Thiamine biosynthesis protein ThiS and a nanobody: edits and their predicted effects

The target is the bacterial thiamine biosynthesis protein ThiS, and the binder is a nanobody; both are numbered sequentially along the chains shown.

Target, ThiS: MNELSIVLNGESFKLNKQVSITELFKVLDLSSKFMAVEINDEIIFRSSWDSYLINENDKVELVRAIGGG

Starting nanobody: QVQLQESGGGLVQPGGSLRLSCAASGRTSGILGMSWFRQAPGKEREFVATAEWVDGSTFYADSVQGRFTVSRDNAKNTVYLQMNSLKPEDTAVYYCAIGIRTSSGRLKTYWGQGTQVTVSS

Here is the predicted structure of the unmutated complex.
Amino acid sequence: MNELSIVLNGESFKLNKQVSITELFKVLDLSSKFMAVEINDEIIFRSSWDSYLINENDKVELVRAIGGG
Amino acid sequence: QVQLQESGGGLVQPGGSLRLSCAASGRTSGILGMSWFRQAPGKEREFVATAEWVDGSTFYADSVQGRFTVSRDNAKNTVYLQMNSLKPEDTAVYYCAIGIRTSSGRLKTYWGQGTQVTVSS
Repeated sequence: MNELSIVLNGESFKLNKQVSITELFKVLDLSSKFMAVEINDEIIFRSSWDSYLINENDKVELVRAIGGG
Repeated sequence: QVQLQESGGGLVQPGGSLRLSCAASGRTSGILGMSWFRQAPGKEREFVATAEWVDGSTFYADSVQGRFTVSRDNAKNTVYLQMNSLKPEDTAVYYCAIGIRTSSGRLKTYWGQGTQVTVSS
């Protein structure tokens, strides 16, 4: 079991295993629609969410963003 | 290496408009998208708007939805932020950022130096 800790929106959060950004939304039971993601002050665009693996101690910011069209 | 050049900031009265530009140059293959952020004195940096390259989608923070529009010129690797109905609370340094997947598959974000927008009567 590869448990890890991250900082999620400014608060400590434990994950039972390493997950992608897409999987994180599932763990949190959140819709990824209308969301933007920063990890360690870097913007991670939607095209990378399925493949980007979250690491120990990552600073993860999930931000609600409204689609323009 | 990628260089970002922001322009278009300035002083404007409440209710006015400004158009910011962000032009990317250098090794720009692999662009994933471009975004605007802003930071007011004494506050944390705040997301403003993003343009996704893959599907052309745009997204906005709640605070600017309906007033700001992000657009892009694919031929020039340039993003614009049209800011209408400006309010004093929009006063900030506006930063452009670009996300790139490098040839090694790494994700890299480059930031511009920022352009000042001041909304004051």

Nobody has measured binding here: the structures and the effects described below all come from a structure prediction model.

The first mutant carried G99D, which puts an acidic side chain in place of a bare glycine in CDR3. The starting nanobody had no reliably placed pose on ThiS, so nothing certain can be said about what Gly99 touched. What G99D does to binding, relative to the starting design, is reduce it, according to the prediction. The mutant's pose was no more trustworthy, so the contacts offer no explanation. Gly99 stayed.

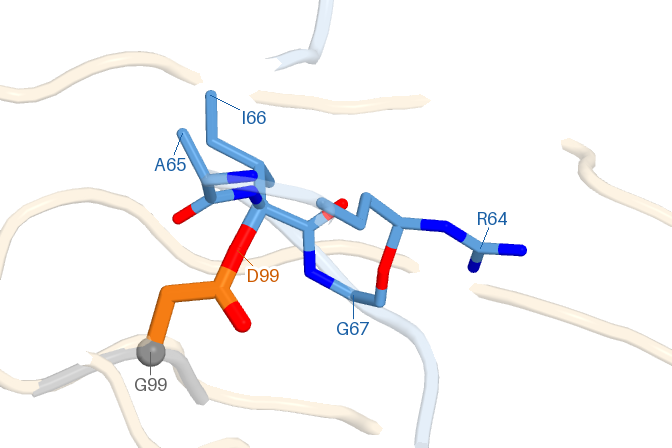
Close-up of G99D, with the old binder laid onto the new pose, the old side chain in gray, the new one in orange, and the target's Arg64, Ala65, Ile66 and Gly67 in blue. These views use one predicted model apiece and draw its polar contacts as dashes; some don't hold up in repeat predictions, and the text doesn't count them.

The next mutant had R101V, also in CDR3, exchanging a long, positively charged side chain for a short greasy one. The contacts of Arg101 were equally uncertain at this stage. The R101V binder was predicted to be looser than the starting design. Val101 could not be placed with confidence either, so the most one can say is that a charge and its hydrogen-bonding capacity were lost. Arg101 was kept.

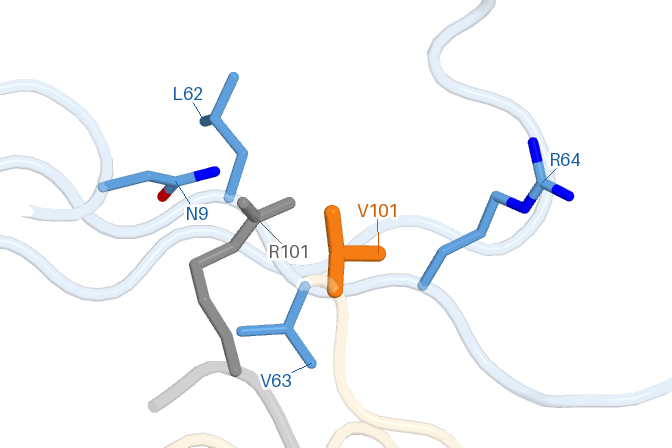
Close-up of R101V, with the old binder laid onto the new pose and the target's Asn9, Leu62, Val63 and Arg64 drawn.

L107Q came next, replacing a hydrophobic CDR3 residue with a polar one of similar length. Leu107 had no dependable contacts to describe. L107Q was predicted to strengthen binding to the target, and it became the incumbent. A credible pose now appeared, in which the Gln107 side chain hydrogen-bonded to the backbone of the target's Ile43 and Phe45 while packing against Ile44 and Phe45. The likely reason is that an amide can satisfy exposed backbone polar groups, which leucine cannot.

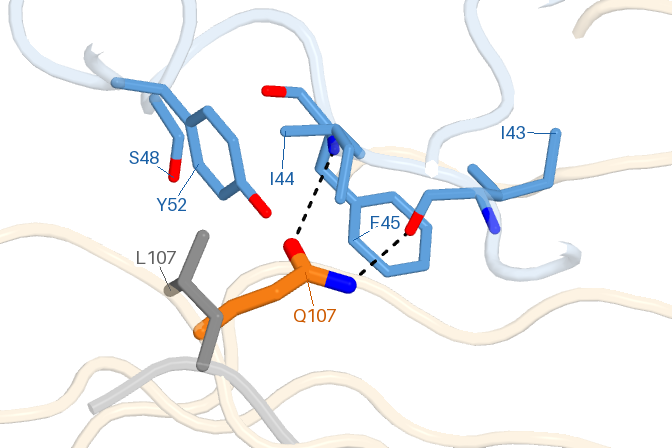
Close-up of L107Q, with the target's Ile43, Ile44, Phe45, Ser48 and Tyr52 drawn.

The following mutant combined three edits: L32E in CDR1, F59W in CDR2 and G105V in CDR3. In the incumbent, Leu32 packed on the target's Phe45, Phe59 lay against Arg46, Ala65, Ile66 and Gly67, and Gly105 made only slight contact with Ser51 and Tyr52. On predicted binding the verdict was neutral, and the incumbent stood. Glu32 kept its packing on Phe45 and added hydrogen bonds to Ser47 and Ser48, Trp59 spread further onto Lys33 and Phe34, and Val105 grazed Leu53 as well. Elsewhere, the binder's Arg106 and Thr109 lost hydrogen bonds to Tyr52 and Glu42. Gains and losses may have cancelled, but the three edits cannot be judged separately.

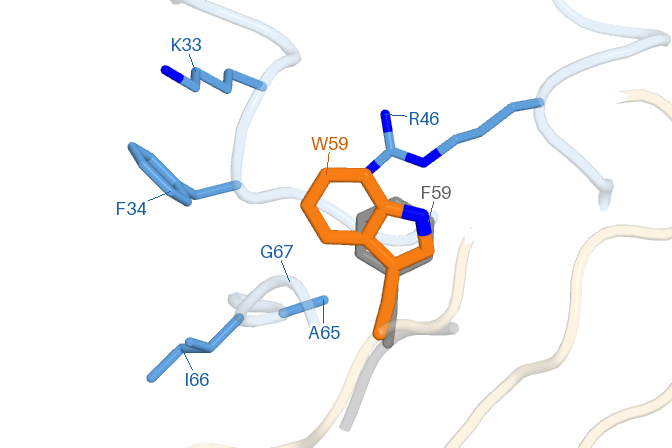
Close-up of F59W, with the target's Lys33, Phe34, Arg46, Ala65, Ile66 and Gly67 drawn.

Q107Y returned to CDR3, where Gln107 was bonded through its side chain to the backbone of Ile43 and Phe45 and packed on Ile44 and Phe45. What Q107Y does to binding, relative to the incumbent, is reduce it, by the model's estimate. No trustworthy pose remained. Tyrosine is bulkier and lacks the amide, so it probably could not reproduce glutamine's paired backbone contacts. Gln107 was retained.

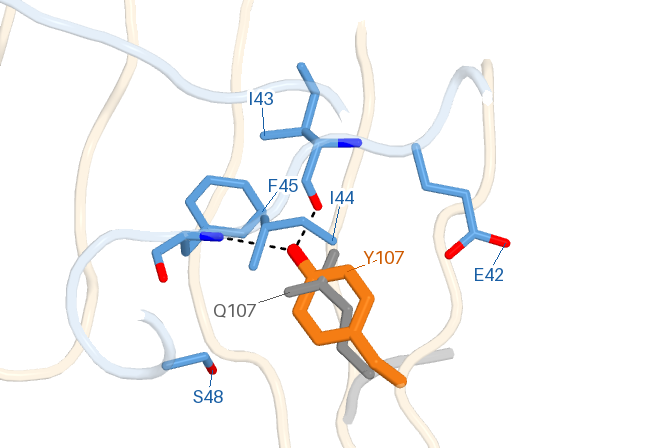
Close-up of Q107Y, with the target's Glu42, Ile43, Ile44, Phe45 and Ser48 drawn.

E52D shortened an acidic side chain in CDR2 by one carbon while keeping its charge. Glu52 had packed on the target's Phe45 and Arg46, with a hydrogen bond from its side chain to the backbone of Arg46. The E52D binder was predicted to be tighter than the incumbent, and the edit was carried forward. Asp52 itself touched only Phe45, but the neighboring Asp55 now formed a salt bridge with Arg46, and Thr50 packed on Ile43. The shorter acid may leave room for that rearrangement, though other contacts were lost, including the Arg106 hydrogen bond to Tyr52.

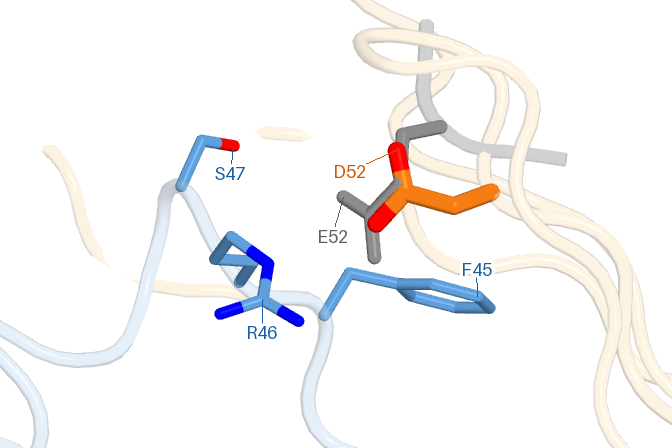
Close-up of E52D, with the target's Phe45, Arg46 and Ser47 drawn.

V54R, again in CDR2, swapped a small hydrophobic residue for a long cationic one. Val54 had only grazed the target's Ser47. V54R was predicted to weaken binding to the target, leaving the incumbent in place. Arg54 packed more fully on Ser47, and Asp52 gained hydrogen bonds around Arg46 and Ser47, yet the framework residue Phe37 lost its packing on Asp41 and Glu42, and Thr50 came away from Ile43. Those distant losses may have outweighed the local gains.

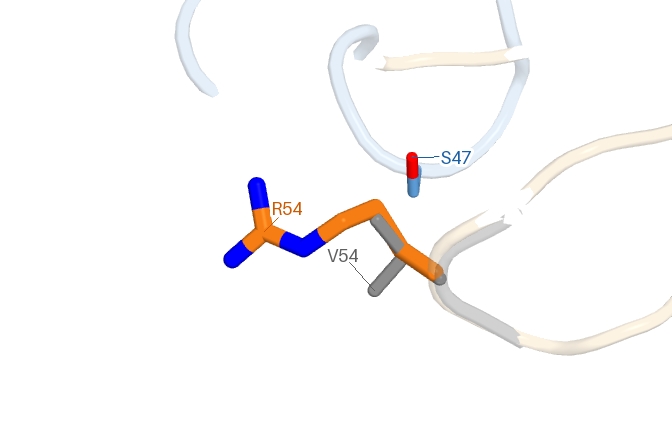
Close-up of V54R, with the old binder laid onto the new pose and the target's Ser47 drawn.

Another triple mutant joined T50V and D52G in CDR2 to T109V in CDR3. Thr50 packed on the target's Ile43, Asp52 on Phe45, and Thr109 both packed on and hydrogen-bonded to Glu42. The verdict on predicted binding was a loss, and none of the three was kept. Val50 moved onto Phe45, Gly52 had no lasting contact, and Val109 still packed on Glu42 but without the hydrogen bond. The salt bridge from Asp55 to Arg46 also disappeared. Removing polar groups beside charged target residues is a plausible cause, but the share of each edit is unknown.

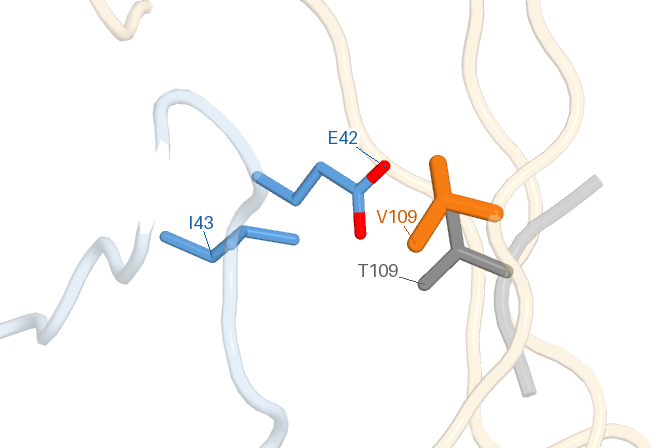
Close-up of T109V, with the target's Glu42 and Ile43 drawn.

S35G trimmed a small polar residue at the end of CDR1 down to glycine. Ser35 had made light contact with the target's Ile43 and Phe45. What S35G does to binding, relative to the incumbent, is reduce it, in the model's view, so Ser35 stayed. Gly35 brushed only Phe45, while Phe37 lost its packing on Asp41 and Glu42 and Asp52 lost Phe45. Even a small side chain here may help hold the surrounding contacts in place.

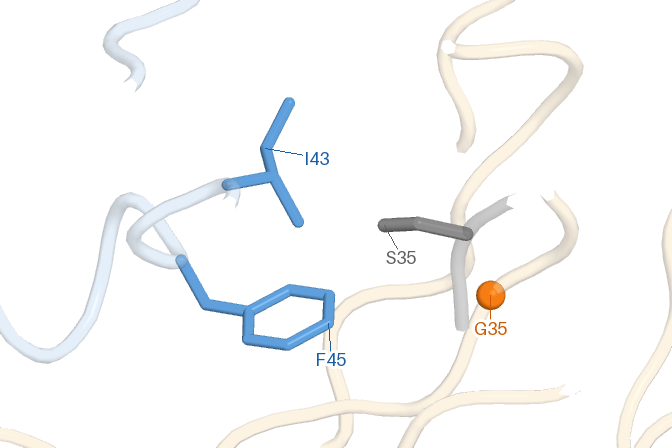
Close-up of S35G, with the target's Ile43 and Phe45 drawn.

S35E changed the same residue, with its light contacts to Ile43 and Phe45, into a longer acidic one. The S35E binder was predicted to be far looser than the incumbent, which remained unchanged. The pose could no longer be trusted. A bulky negative charge is a poor match for a tight spot beside hydrophobic residues, and the target's own Glu42 is close by.

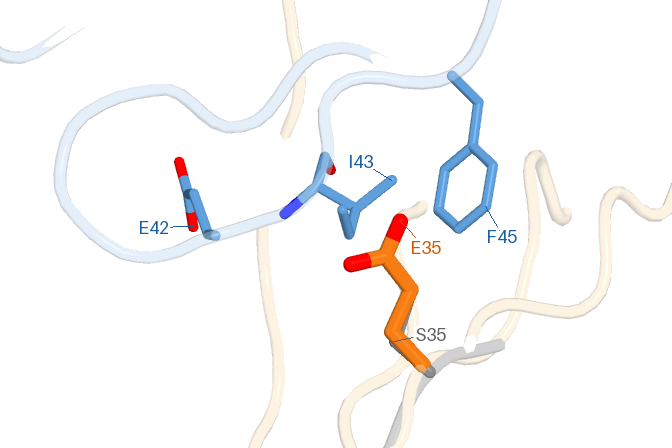
Close-up of S35E, with the mutant laid onto the earlier design's pose and the target's Glu42, Ile43 and Phe45 drawn.

The next mutant carried G33K and S35R in CDR1 together with V54I in CDR2. Gly33 lightly touched the target's Phe45, Ser35 touched Ile43 and Phe45, and Val54 touched Ser47. Together, these edits were predicted to weaken binding to the target severely, and all were dropped. None of the new side chains had a dependable position. Two long cations crowding a small, largely hydrophobic patch could account for this, but the mutant does not separate them from each other or from V54I.

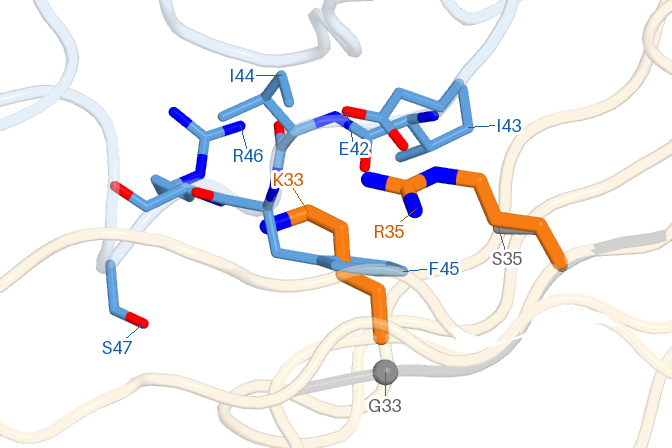
Close-up of S35R and G33K, with the mutant laid onto the earlier design's pose and the target's Glu42, Ile43, Ile44, Phe45, Arg46 and Ser47 drawn.

F59I replaced an aromatic CDR2 residue with a smaller, branched aliphatic one. Phe59 had packed on the target's Phe34, Met35, Ala36 and Ala65. The verdict on predicted binding was a gain, and Ile59 joined the incumbent. It packed on exactly the same four residues, so the contact list does not explain the improvement. Perhaps the more compact side chain simply fits this hydrophobic surface better.

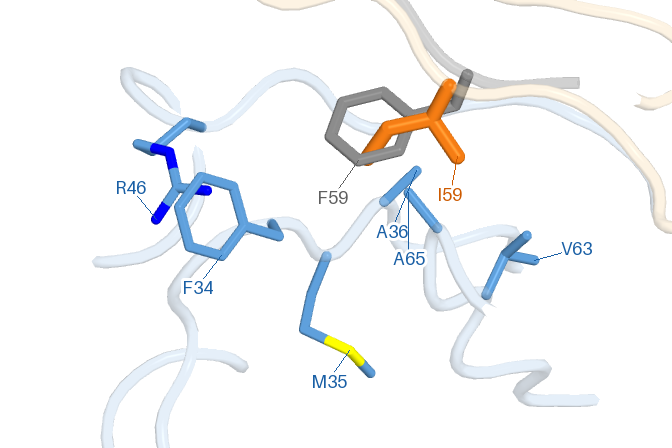
Close-up of F59I, with the target's Phe34, Met35, Ala36, Arg46, Val63 and Ala65 drawn.

D52S took the acid out of CDR2 position 52 and left a small hydroxyl. Asp52 was packing on the target's Phe45, and its side chain hydrogen-bonded to the backbone of Arg46. What D52S does to binding, relative to the incumbent, is reduce it greatly, as predicted. No reliable pose survived, and Asp52 was kept. Serine can still hydrogen-bond, so the missing negative charge near Arg46 is the likelier problem.

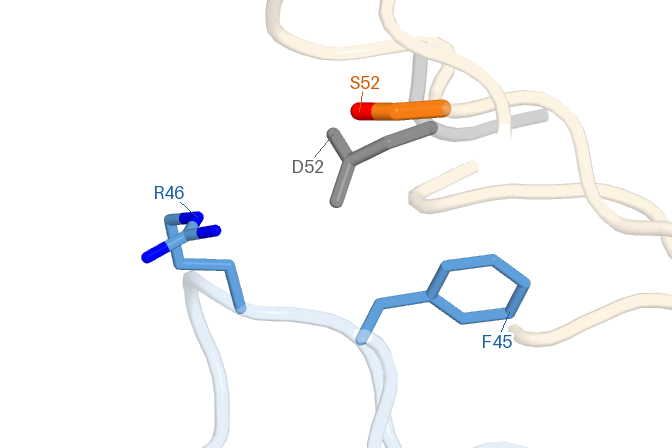
Close-up of D52S, with the mutant laid onto the earlier design's pose and the target's Phe45 and Arg46 drawn.

V54R was then made again, this time in a background that included Ile59. Val54 still only grazed the target's Ser47. The V54R binder was predicted to be on par with the incumbent, so Val54 remained. Arg54 now packed on Arg46. Its long chain offers more contact surface, but placing two positive charges together may cancel the benefit.

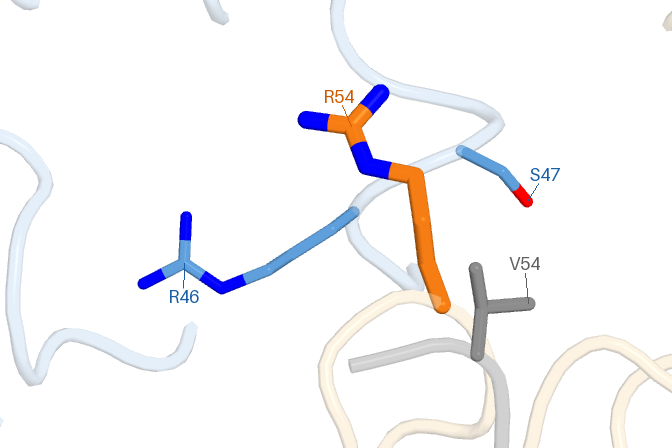
Close-up of V54R, with the target's Arg46 and Ser47 drawn.

I98S introduced a small polar residue at the start of CDR3, where Ile98 had no lasting contact with the target. I98S was predicted to weaken binding to the target, and it was not adopted. Ser98 brushed Phe45, but Asp52 lost its packing on that same residue, and Phe37 lost Glu38. The effect therefore looks indirect, perhaps through a shift in how the loops sit.

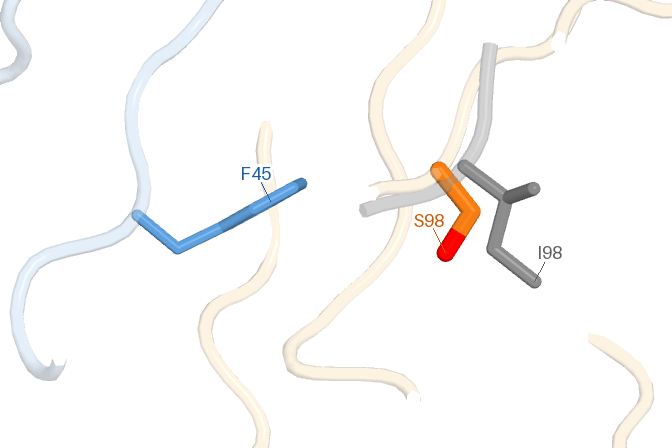
Close-up of I98S, with the target's Phe45 drawn.

The next mutant combined V54R and G56D in CDR2 with I98S in CDR3. Val54 grazed Ser47, while neither Gly56 nor Ile98 had a steady contact with the target. The verdict on predicted binding was a gain, and all three edits entered the incumbent. Arg54 packed on Arg46 and Ser47, Asp52 and Asp55 both packed on Arg46, and Arg106 regained its hydrogen bond to Tyr52. Asp56 touched nothing on the target. Additional acidic character near Arg46 may help, but G56D was never made alone. Since V54R had been neutral and I98S unfavorable by themselves, the gain belongs to the combination.

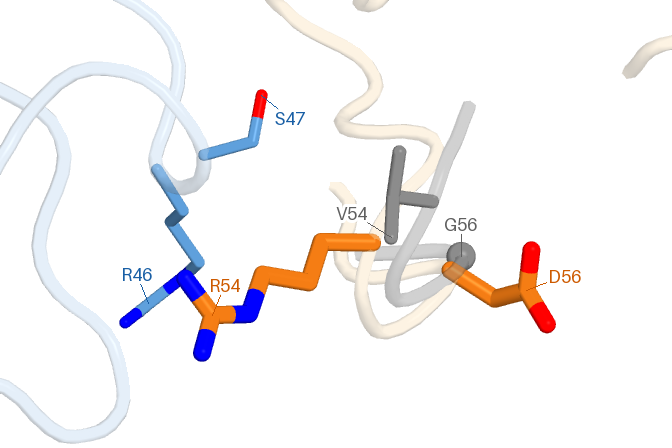
Close-up of V54R and G56D, with the target's Arg46 and Ser47 drawn.

I100T made a CDR3 residue more polar at a position where Ile100 had no steady contact with the target. What I100T does to binding, relative to the incumbent, is essentially nothing, the model predicted, and Ile100 stayed. Thr100 also lacked a contact, although the adjacent Arg101 now packed on Ser47. A side chain that does not meet the target would be expected to matter little.

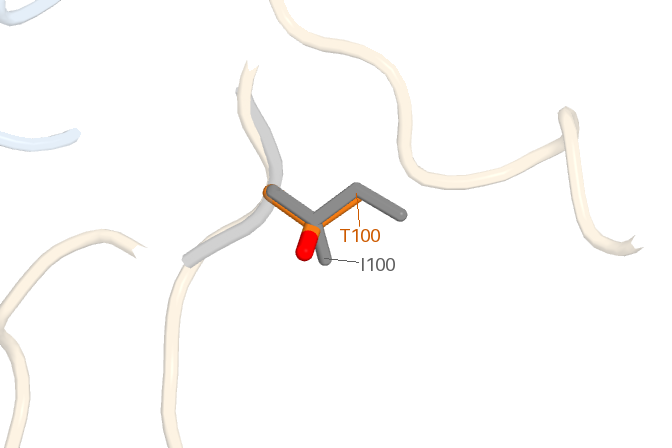
Close-up of I100T, with no target residue close enough to be drawn.

L32I exchanged one aliphatic CDR1 residue for its isomer, at a position where Leu32 packed on the target's Phe45. The L32I binder was predicted to be far looser than the incumbent, and Leu32 was kept. Ile32 still packed on Phe45, but Asp52 lost its packing on Phe45 and Arg46, and Phe37 lost Asp41. Branching nearer the backbone may have disturbed the neighbors, although so large a drop is not fully explained by these contacts.

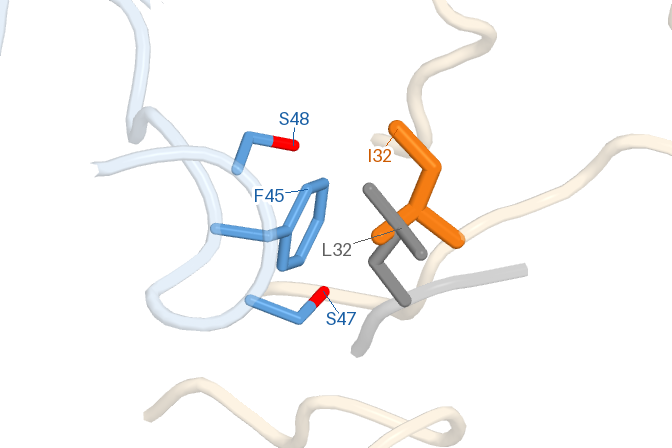
Close-up of L32I, with the target's Phe45, Ser47 and Ser48 drawn.

The next mutant carried D52R in CDR2 with Q107H and T109R in CDR3. Asp52 packed on the target's Phe45 and Arg46 and bonded to the backbone of Arg46. Gln107 held the backbone of Ile43 and Phe45, hydrogen-bonded to Ser48, and packed on Ile44 and Tyr52. Thr109 packed on and hydrogen-bonded to Glu42. The combination was predicted to weaken binding to the target drastically, and no edit was kept. All three new side chains lacked a reliable position. Reversing the charge at position 52, beside Arg46, is a likely contributor, but its effect cannot be separated from the other two.

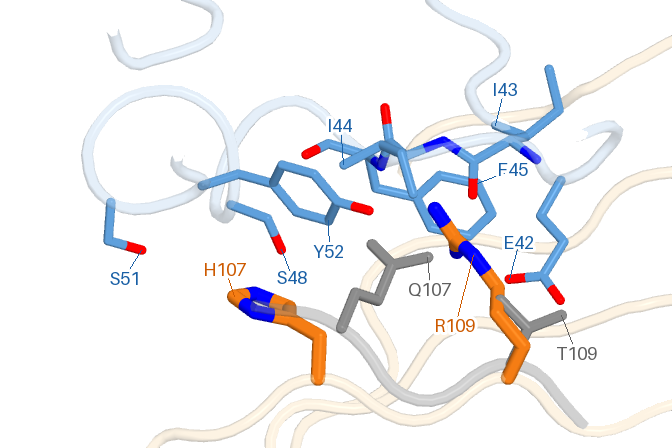
Close-up of Q107H and T109R, with the mutant laid onto the earlier design's pose and the target's Glu42, Ile43, Ile44, Phe45, Ser48, Ser51 and Tyr52 drawn.

The best design overall was therefore the one carrying L107Q, E52D, F59I, V54R, G56D and I98S. It was predicted to bind far better than the starting nanobody, with a confidently modelled interface.

Final nanobody: QVQLQESGGGLVQPGGSLRLSCAASGRTSGILGMSWFRQAPGKEREFVATADWRDDSTIYADSVQGRFTVSRDNAKNTVYLQMNSLKPEDTAVYYCASGIRTSSGRQKTYWGQGTQVTVSS

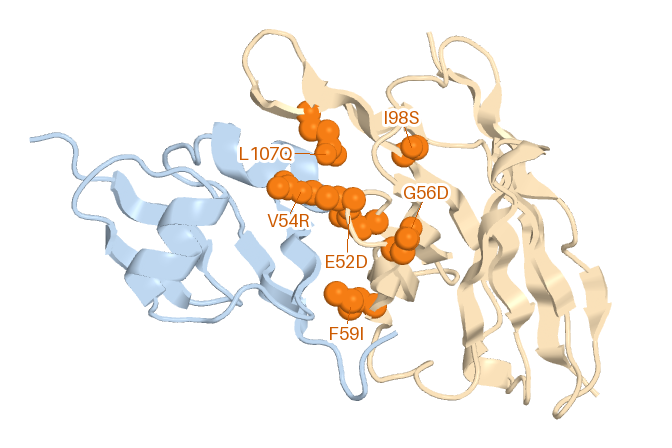
The whole final complex, with the target in pale blue, the binder in pale orange, and the side chains that differ from the start as orange spheres.

The predictions favor a binder that reads the target's stretch from Asp41 to Ser48 with a mixture of polar and hydrophobic groups. At position 107, they favor glutamine, whose side chain reaches the backbone of Ile43 and Phe45; leucine and tyrosine both ranked lower, and histidine failed only as part of a group. At position 52, they favor aspartate, a short acid next to Arg46. Glutamate was weaker and serine much weaker, while glycine and arginine appeared only in losing combinations. Asp55 adds a salt bridge to the same arginine.

Position 35, facing Ile43, should stay small but not bare: serine was preferred to glycine and strongly preferred to glutamate. Leucine suits position 32 against Phe45, and isoleucine is a poor substitute, though glutamate was tolerated within a neutral triple mutant. At position 59, a compact aliphatic residue is favored over phenylalanine against Phe34, Met35, Ala36 and Ala65. Threonine at 109 can hydrogen-bond to Glu42, but its replacements were never isolated.

Arginine at 101 is worth keeping, since valine ranked lower and the final model shows the arginine side chain bonded to the backbone of Ser47. Arginine at 54 depends on context, having been unfavorable, neutral and then part of a gain. Serine at 98 also helped only in company, and the contribution of Asp56 remains open. Above all, the predictions advise against bulk or charge at position 35 and against losing the acid at position 52.